The target was an L,D-TPase catalytic domain-containing protein from unclassified Gammaproteobacteria.

Target sequence (residues cited without a prefix): MDEVADYGNYSDLPRQITSPGERIFIFSPRLLRWAAYDAQGYQVASGKANGGADFCEELGRPCHTPSGSFRIHAKKGADCISNTFPLPNGGALMPYCMFFQGGFAIHGSPFISNDNTSHGCIRVYTDAAQWLHRYFLQTGTKVIVLPY

Starting antibody Fv (heavy chain, HC, and light chain, LC, each numbered sequentially): VH: QVQLTESGPGLVAPSQSLSITCTVSGFSLTFNEVHWVRQPPGKGLEWLVVINFDDKTDYNSALKSRLSISKDNSKSQVFLKMNSLQTDDTAMYYCARSLTLKYWGQGTTLTVSS VL: DIELTQSPATLSVTPGDSVSLSCRASQSIAGMLHWYQQKSHESPRLLIKYAITLTSGIPSRFSGSGSGTDFTLSINSVETEDFGMYFCQQDYDEETTFGGGTKLEIK

Predicted structure:
Amino acid sequence: MDEVADYGNYSDLPRQITSPGERIFIFSPRLLRWAAYDAQGYQVASGKANGGADFCEELGRPCHTPSGSFRIHAKKGADCISNTFPLPNGGALMPYCMFFQGGFAIHGSPFISNDNTSHGCIRVYTDAAQWLHRYFLQTGTKVIVLPY
Amino acid sequence: QVQLTESGPGLVAPSQSLSITCTVSGFSLTFNEVHWVRQPPGKGLEWLVVINFDDKTDYNSALKSRLSISKDNSKSQVFLKMNSLQTDDTAMYYCARSLTLKYWGQGTTLTVSS
Amino acid sequence: DIELTQSPATLSVTPGDSVSLSCRASQSIAGMLHWYQQKSHESPRLLIKYAITLTSGIPSRFSGSGSGTDFTLSINSVETEDFGMYFCQQDYDEETTFGGGTKLEIK
Repeated sequence: MDEVADYGNYSDLPRQITSPGERIFIFSPRLLRWAAYDAQGYQVASGKANGGADFCEELGRPCHTPSGSFRIHAKKGADCISNTFPLPNGGALMPYCMFFQGGFAIHGSPFISNDNTSHGCIRVYTDAAQWLHRYFLQTGTKVIVLPY
Repeated sequence: QVQLTESGPGLVAPSQSLSITCTVSGFSLTFNEVHWVRQPPGKGLEWLVVINFDDKTDYNSALKSRLSISKDNSKSQVFLKMNSLQTDDTAMYYCARSLTLKYWGQGTTLTVSS
Repeated sequence: DIELTQSPATLSVTPGDSVSLSCRASQSIAGMLHWYQQKSHESPRLLIKYAITLTSGIPSRFSGSGSGTDFTLSINSVETEDFGMYFCQQDYDEETTFGGGTKLEIK
């Protein structure tokens, strides 16, 4: 099974949306897809993603990625590490982490399962995270997380 | 399927300017970045420049003063220009797609000689 | 600014041997290192990305390891089609650089 994929033109999300003059990143936990849209509403990149699980055994509770509209408020580089996971001291690698709501971030992963299995972060392939970090997601960029 | 094809003048005199074209197919320049990389004969690889979908660019700092990159989305073409050519600019010039440089053209040879 | 040093410059081996190629970075690059194979008169071919991740279509005899400054490409049981040049590339900074290469040649 090929676990390494380029970001590209995955078309499970719309090729065009109505977007009034700003870049938007959309994650669908139902489709297990992300898409980036330019200020005119055209999709410029997309790829495989997953989000938070229905239940996190480590936490003893659900850990869905928050649904709604958010904005990137902080970014860290290739050396980004979780302060929380694995419990209790953190240390899990989160390359190119891009925080959109409290401690929830979009970040790279070498492996993306075909189900929502994170503790709430949006995981994308590391090459996608690197591209998003360098070229697309800035502080203030809109992030939409669709419902489960 | 993704393809990249380089074309250029082949032979250029020193002090002249170079223009090399990368023609792409199987993807849109409105979606992805394109890189230029060169390789002098018998030597290693040297990254030159990238242009992204929104025309953001990053240059090899040692060569930045002599390089420019542009594209024409409607023609699916990316253009590399290099000024003040010298004999040590003789190399194979490749265009490549993706940050991990997964997709490469076959290259075009530039010889800088009197 | 980030230099990559590949060693050895040349490896002479017999098919069936197992080998390791070294790439050392002048500073930590976390895991942002890629490996390429280049055969004579061909374009480079991506083998390993982000230090450890095998690219689709690359044989499982290739593997990568390392983090920080020291990285290794391993080939388990070299085959005749494996002879050629091997390059590492760092992509930690926006200005990417390549190592000088290791030539894998038949003994």

All structures, and all gains, losses and neutral effects described here, were computational estimates rather than measurements.

## Design 1

HC N52Y was combined with LC Y50N/D91L. Originally, HC N52 hydrogen-bonded to target W131 and lay against Y135, LC Y50 covered T126 and D127 and bonded to Q130, and LC D91 bonded to Q130 and R134. With these substitutions, affinity was predicted to fall sharply. No reliable pose emerged, so the loss could not be traced to a particular contact.

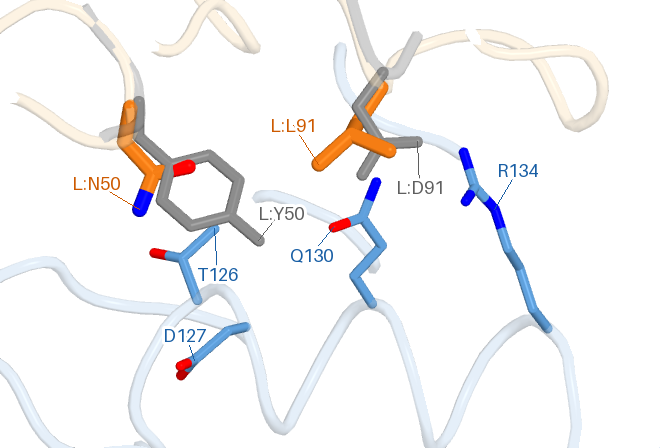
LC Y50N/D91L overlaid on the earlier pose, with old side chains gray, new ones orange and target T126, D127, Q130 and R134 blue. Only one of the repeated predictions is pictured each time, with dashes for its possible hydrogen bonds; the text follows the consensus of the predictions, so the two can differ.

## Design 2

LC D91N alone altered the aspartate that bonded to Q130 and, through its backbone, to both Q130 and R134. The variant was predicted to bind more tightly, and became the current lead. Asparagine kept these bonds, while LC Y92 released D79 and took over a backbone bond to R134 from LC D93. The site may prefer a neutral polar group, which costs less to desolvate than a carboxylate.

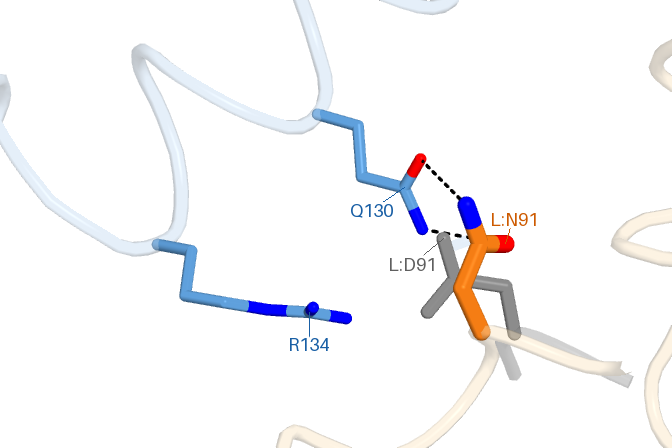
LC D91N beside target Q130 and R134.

## Design 3

HC F31K/T100Y accompanied LC Y50T. HC F31 had rested on Q43 and V44, HC T100 had grazed D127, and LC Y50 had engaged T126, D127 and Q130. Relative to the current lead, predicted affinity was far lower. The complex could not be modelled with confidence; removal of LC Y50, shared with design 1, was one plausible cause.

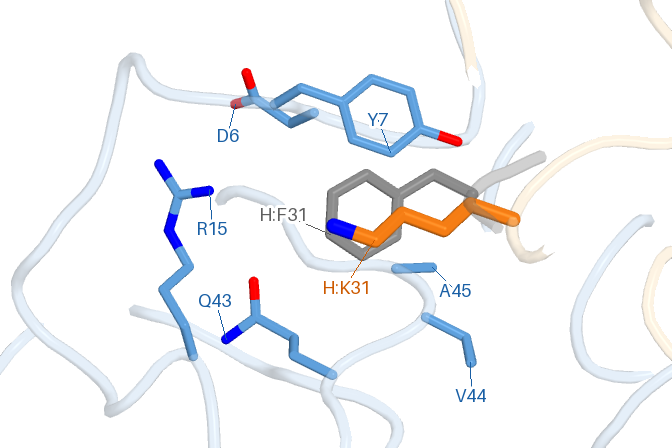
HC F31K with nearby target residues, including R15, Q43 and V44.

## Design 4

HC T30P/F53G was paired with LC S56K. HC F53 had nestled against V44, W131 and F136, whereas HC T30 only brushed V44 and LC S56 only brushed M1. The model predicted impaired binding. None of the new residues held a stable contact, the pose shifted, and HC N52 lost its bond to W131. Removing an aromatic ring from a hydrophobic patch probably contributed.

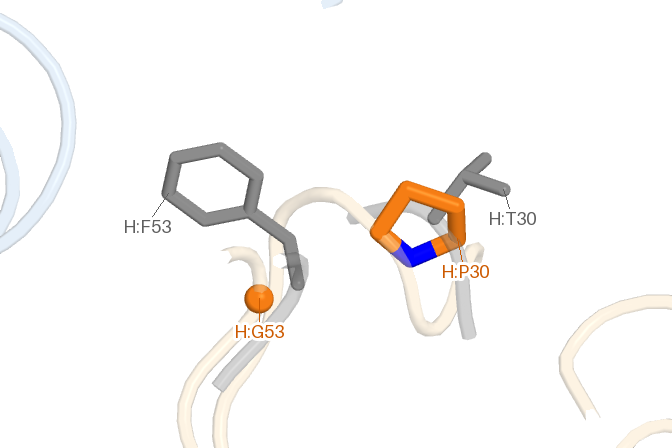
HC T30P/F53G, with the old binder superimposed on the new pose and no target residue near enough to draw.

## Design 5

In HC F31S/S98D with LC T55M, only HC F31 had made steady contacts, with Q43 and V44. This variant's affinity was estimated to exceed that of the current lead, and all three substitutions were carried forward. HC S31 still met V44, HC D98 lightly touched Y7, and LC M55 made no lasting contact. These contacts did not explain the gain.

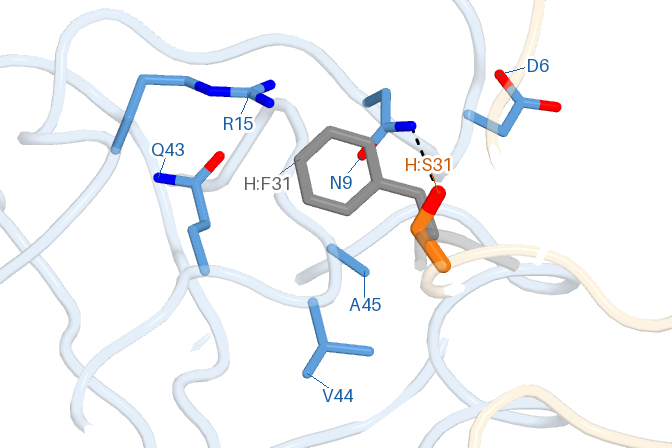
HC F31S near target Q43, V44 and A45.

## Design 6

HC D98I and LC Y50L replaced an aspartate that skimmed Y7 and the tyrosine lying across T126, D127 and Q130. The resulting binder was expected to bind much less tightly than the current lead. HC I98 still skimmed Y7, but LC L50 reached only T126, and LC K49 lost a salt bridge to D6. Leucine's side chain cannot hydrogen-bond to Q130 and probably suited this polar helix poorly.

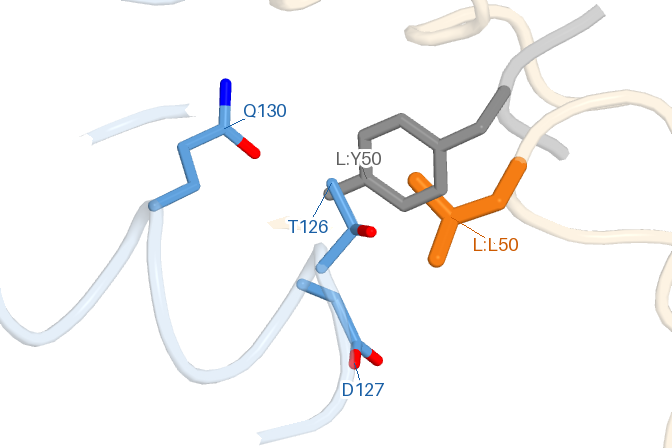
LC Y50L against target T126, D127 and Q130.

## Design 7

HC S28L/S31E was introduced with LC Y92F. HC S28 had no regular partner, HC S31 contacted V44, and LC Y92 leaned on A78. With these changes, affinity was predicted to decrease. This was despite a new salt bridge from HC E31 to R15, which HC L28 also grazed, and a backbone bond from LC F92 to R134. The contacts offered no clear cause, although surface salt bridges often barely repay their desolvation.

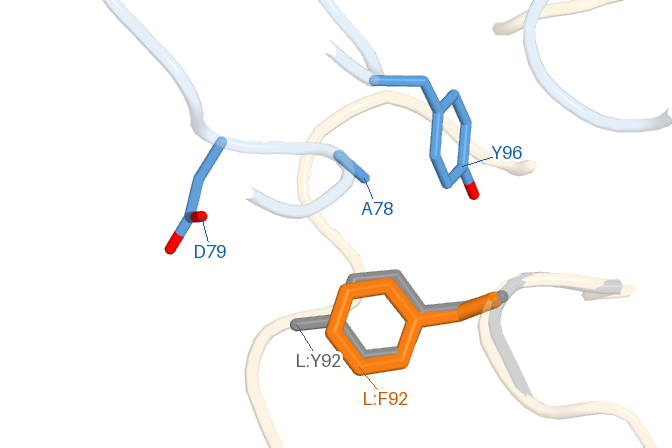
LC Y92F beside target A78, D79 and Y96.

## Design 8

HC F53I came with LC S56Y/N91D. HC F53 had contacted V44, W131 and F136, LC S56 had grazed E3, and LC N91 had bonded to Q130 and R134. The combination was predicted to impair binding severely. HC I53 no longer reached F136, LC Y56 settled on M1 and D2, and LC D91 kept the existing bonds. Losing the ring and reversing design 2 may both have mattered.

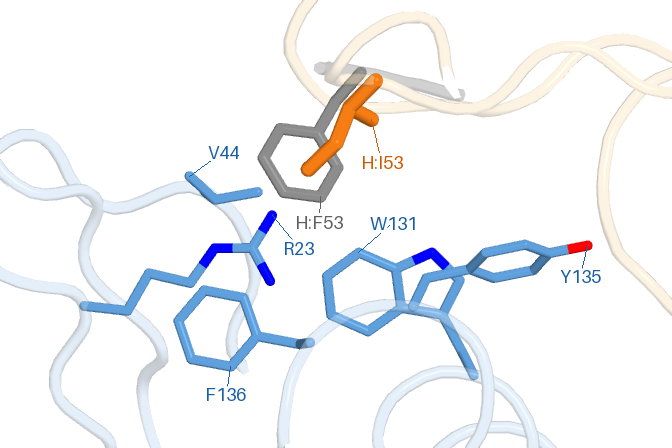
HC F53I among target R23, V44, W131, Y135 and F136.

## Design 9

HC T30R/N52S changed a threonine at the edge of V44 and an asparagine resting on Y135. Against the current lead, computed affinity was higher, and both substitutions were retained. The new residues kept the same partners, but HC E33 gained a hydrogen bond to W131, and both HC E33 and HC F53 now met Y135. The smaller serine may have let its neighbours approach, although its effect was not isolated.

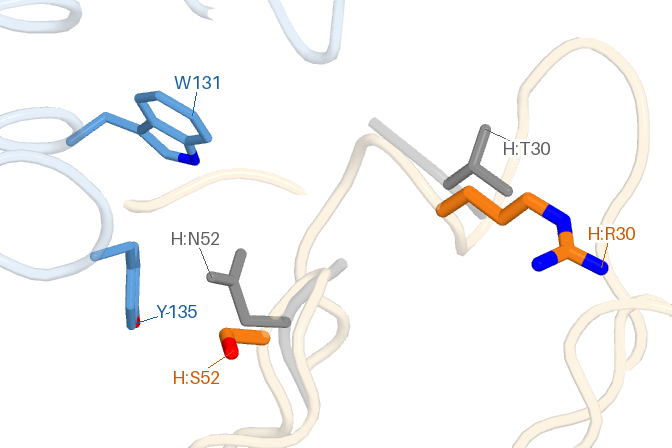
HC T30R/N52S with target W131 and Y135.

## Design 10

HC G26V/R97G altered two residues then lacking stable target contacts, while LC Y50W replaced the tyrosine on T126, D127 and Q130. Modelling pointed to greatly impaired binding. Tryptophan covered the same residues but hydrogen-bonded to D127 instead of Q130, and HC L99 lost contact with R134. An aromatic ring alone may not suffice here, though the heavy-chain substitutions could also have disturbed their loops.

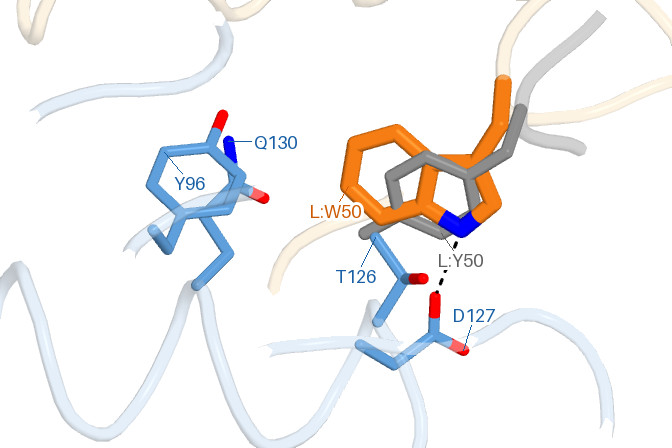
LC Y50W against target Y96, T126, D127 and Q130.

## Design 11

HC K56R/T57K replaced a lysine lying against Y135 and a threonine with no steady partner. Affinity was estimated to be close to that of the current lead, which was kept. HC R56 added a hydrogen bond to the R134 backbone, while HC K57 remained unengaged. The new bond may merely have replaced one to water.

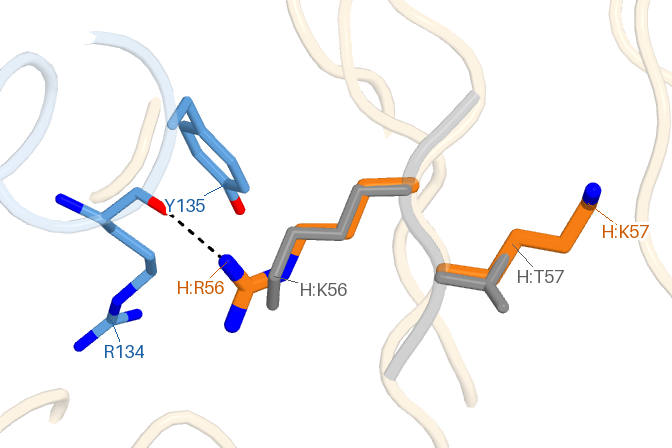
HC K56R/T57K near target R134 and Y135.

## Design 12

LC A30S added a hydroxyl to an alanine that sat against A78. The variant was expected to bind about as tightly as the current lead and was not adopted. Serine exchanged that contact for a hydrogen bond to D79, while HC D98 came close to the like-charged D6. These effects apparently balanced.

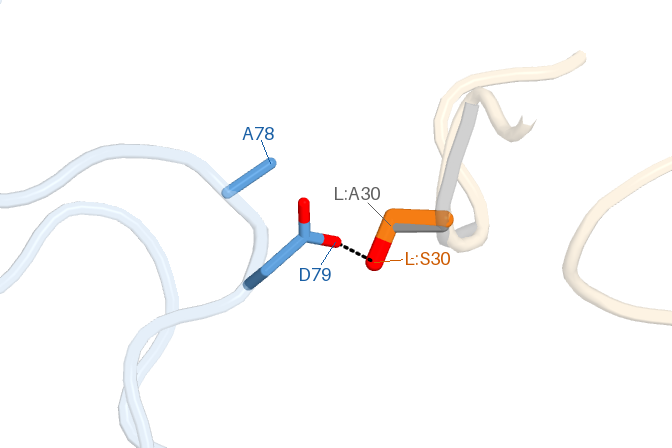
LC A30S beside target A78 and D79.

## Design 13

HC K56R recurred, now with LC Y92L. The lysine had contacted Y135, and the tyrosine had touched A78 and bonded to D79. With this pair, affinity was predicted to stay roughly level, and the current lead stood. HC R56 bonded to the backbones of R134 and Y135, while LC L92 traded its predecessor's contacts for backbone bonds to Y96 and R134. The tyrosine ring seemed dispensable, at least in this combination.

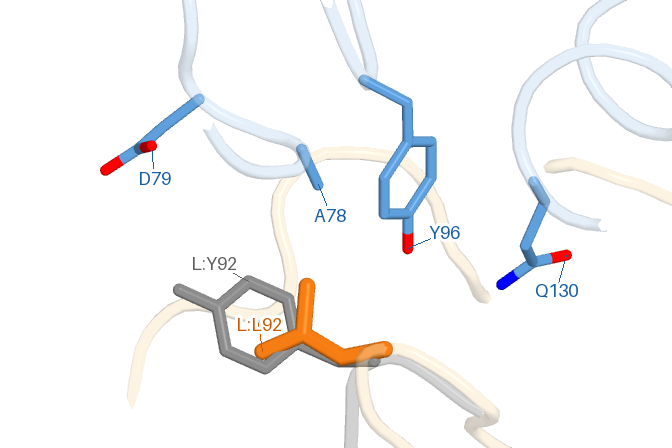
LC Y92L with target A78, D79, Y96 and Q130.

## Design 14

In HC E33W/F53D/K102R, the original glutamate had engaged W131 and Y135, the phenylalanine had covered V44, W131 and Y135, and the lysine had no persistent contact. These substitutions were expected to weaken binding greatly. No dependable pose was obtained. Added bulk and a new charge beside the target's aromatic patch were both plausible causes.

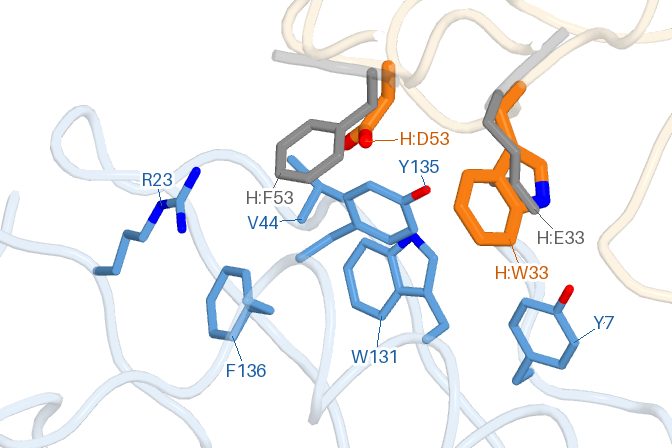
HC E33W/F53D among target residues including V44, W131 and Y135.

## Design 15

HC S31R/N32H was joined by LC T96S. Of the original residues, only HC S31 had a steady interaction, a hydrogen bond to the V44 backbone. Compared with the current lead, predicted affinity was higher, and all three substitutions were kept. HC R31 bonded to the side chain and backbone of Q43 while lying against V44. HC H32 grazed A5, LC S96 remained unengaged, and LC Y92 gained a backbone bond to R134. Arginine's reach and multiple donors offered a likely, though unisolated, explanation.

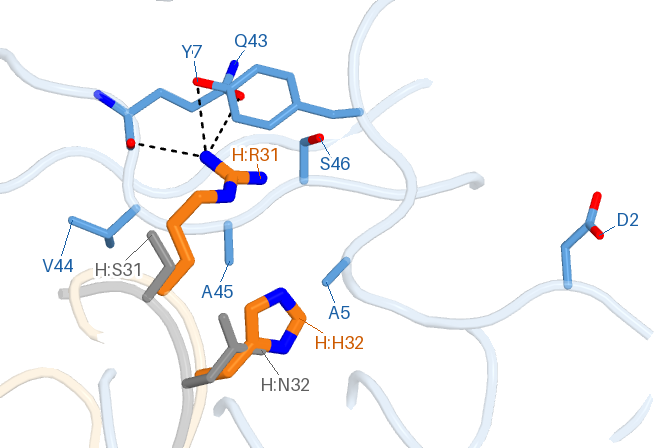
HC S31R/N32H near target residues including A5, Q43 and V44.

## Design 16

HC E33K reversed the charge of the residue that bonded to W131 and touched Y135, while LC T53I altered one without a stable contact. The model predicted strongly impaired binding. LC I53 reached P110, but HC K33 lost the W131 bond, HC F53 and HC K56 left Y135, and HC L99 left R134. Lysine's side chain cannot accept a hydrogen bond from tryptophan, which probably loosened the surrounding cluster.

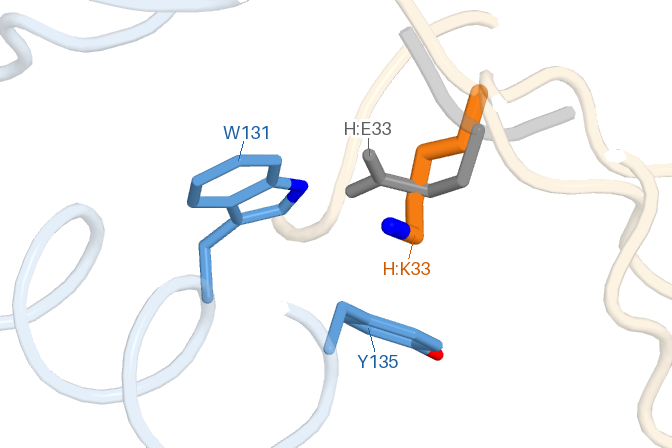
HC E33K beside target W131 and Y135.

## Design 17

HC F53V alone replaced the ring spanning V44, W131 and Y135. This binder was expected to bind far less tightly than the current lead. Valine retained only Y135, HC E33 lost both its partners, and HC R31 lost its bond to the Q43 backbone. Consistent with the glycine, isoleucine and aspartate variants, phenylalanine appeared to fill the hydrophobic patch and hold its neighbours in position.

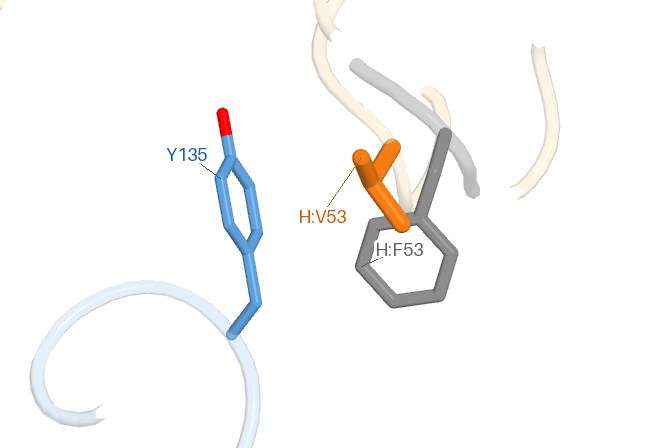
HC F53V near target Y135, with the old binder superimposed on the new pose.

## The final design and the target's preferences

Design 15 was the best overall and was predicted to bind far better than the starting antibody, through a confidently modelled interface. It carried HC T30R/F31R/N32H/N52S/S98D and LC T55M/D91N/T96S.

Final sequence: VH: QVQLTESGPGLVAPSQSLSITCTVSGFSLRRHEVHWVRQPPGKGLEWLVVISFDDKTDYNSALKSRLSISKDNSKSQVFLKMNSLQTDDTAMYYCARDLTLKYWGQGTTLTVSS VL: DIELTQSPATLSVTPGDSVSLSCRASQSIAGMLHWYQQKSHESPRLLIKYAITLMSGIPSRFSGSGSGTDFTLSINSVETEDFGMYFCQQNYDEESTFGGGTKLEIK

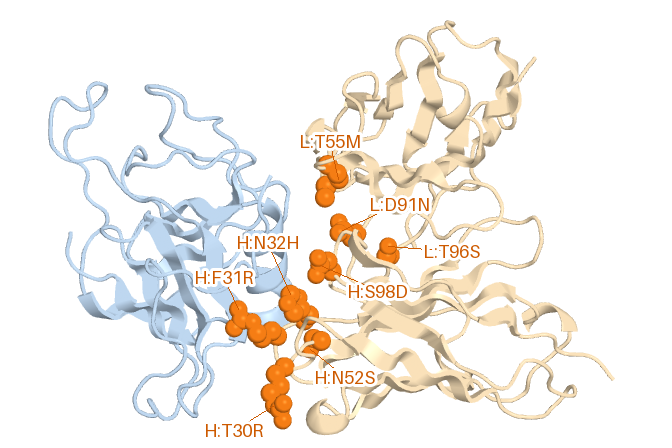
The final complex, with the target pale blue, the binder pale orange and side chains that differ from the start shown as orange spheres.

The predictions favored a binder that gripped the helical target surface from T126 to Y135 together with the neighbouring V44. On the heavy chain, this meant phenylalanine at HC 53, a hydrogen-bond acceptor for W131 at HC 33 and, less certainly, a small residue at HC 52 and arginine at HC 31. On the light chain, it meant tyrosine at LC 50 and neutral asparagine at LC 91, both bonding to Q130. The hydrophobic HC L99 and the salt bridges from HC D54 to R23 and LC K49 to D127 also supported the interface but were never varied.

The predictions disfavored removing the HC F53 ring and, on the evidence of combined substitutions only, replacing LC Y50 or HC E33. Additional hydrogen bonds from HC 56 or LC 30 brought no clear computed benefit, suggesting that fit around Q130, W131 and Y135 mattered more than extra polar contacts.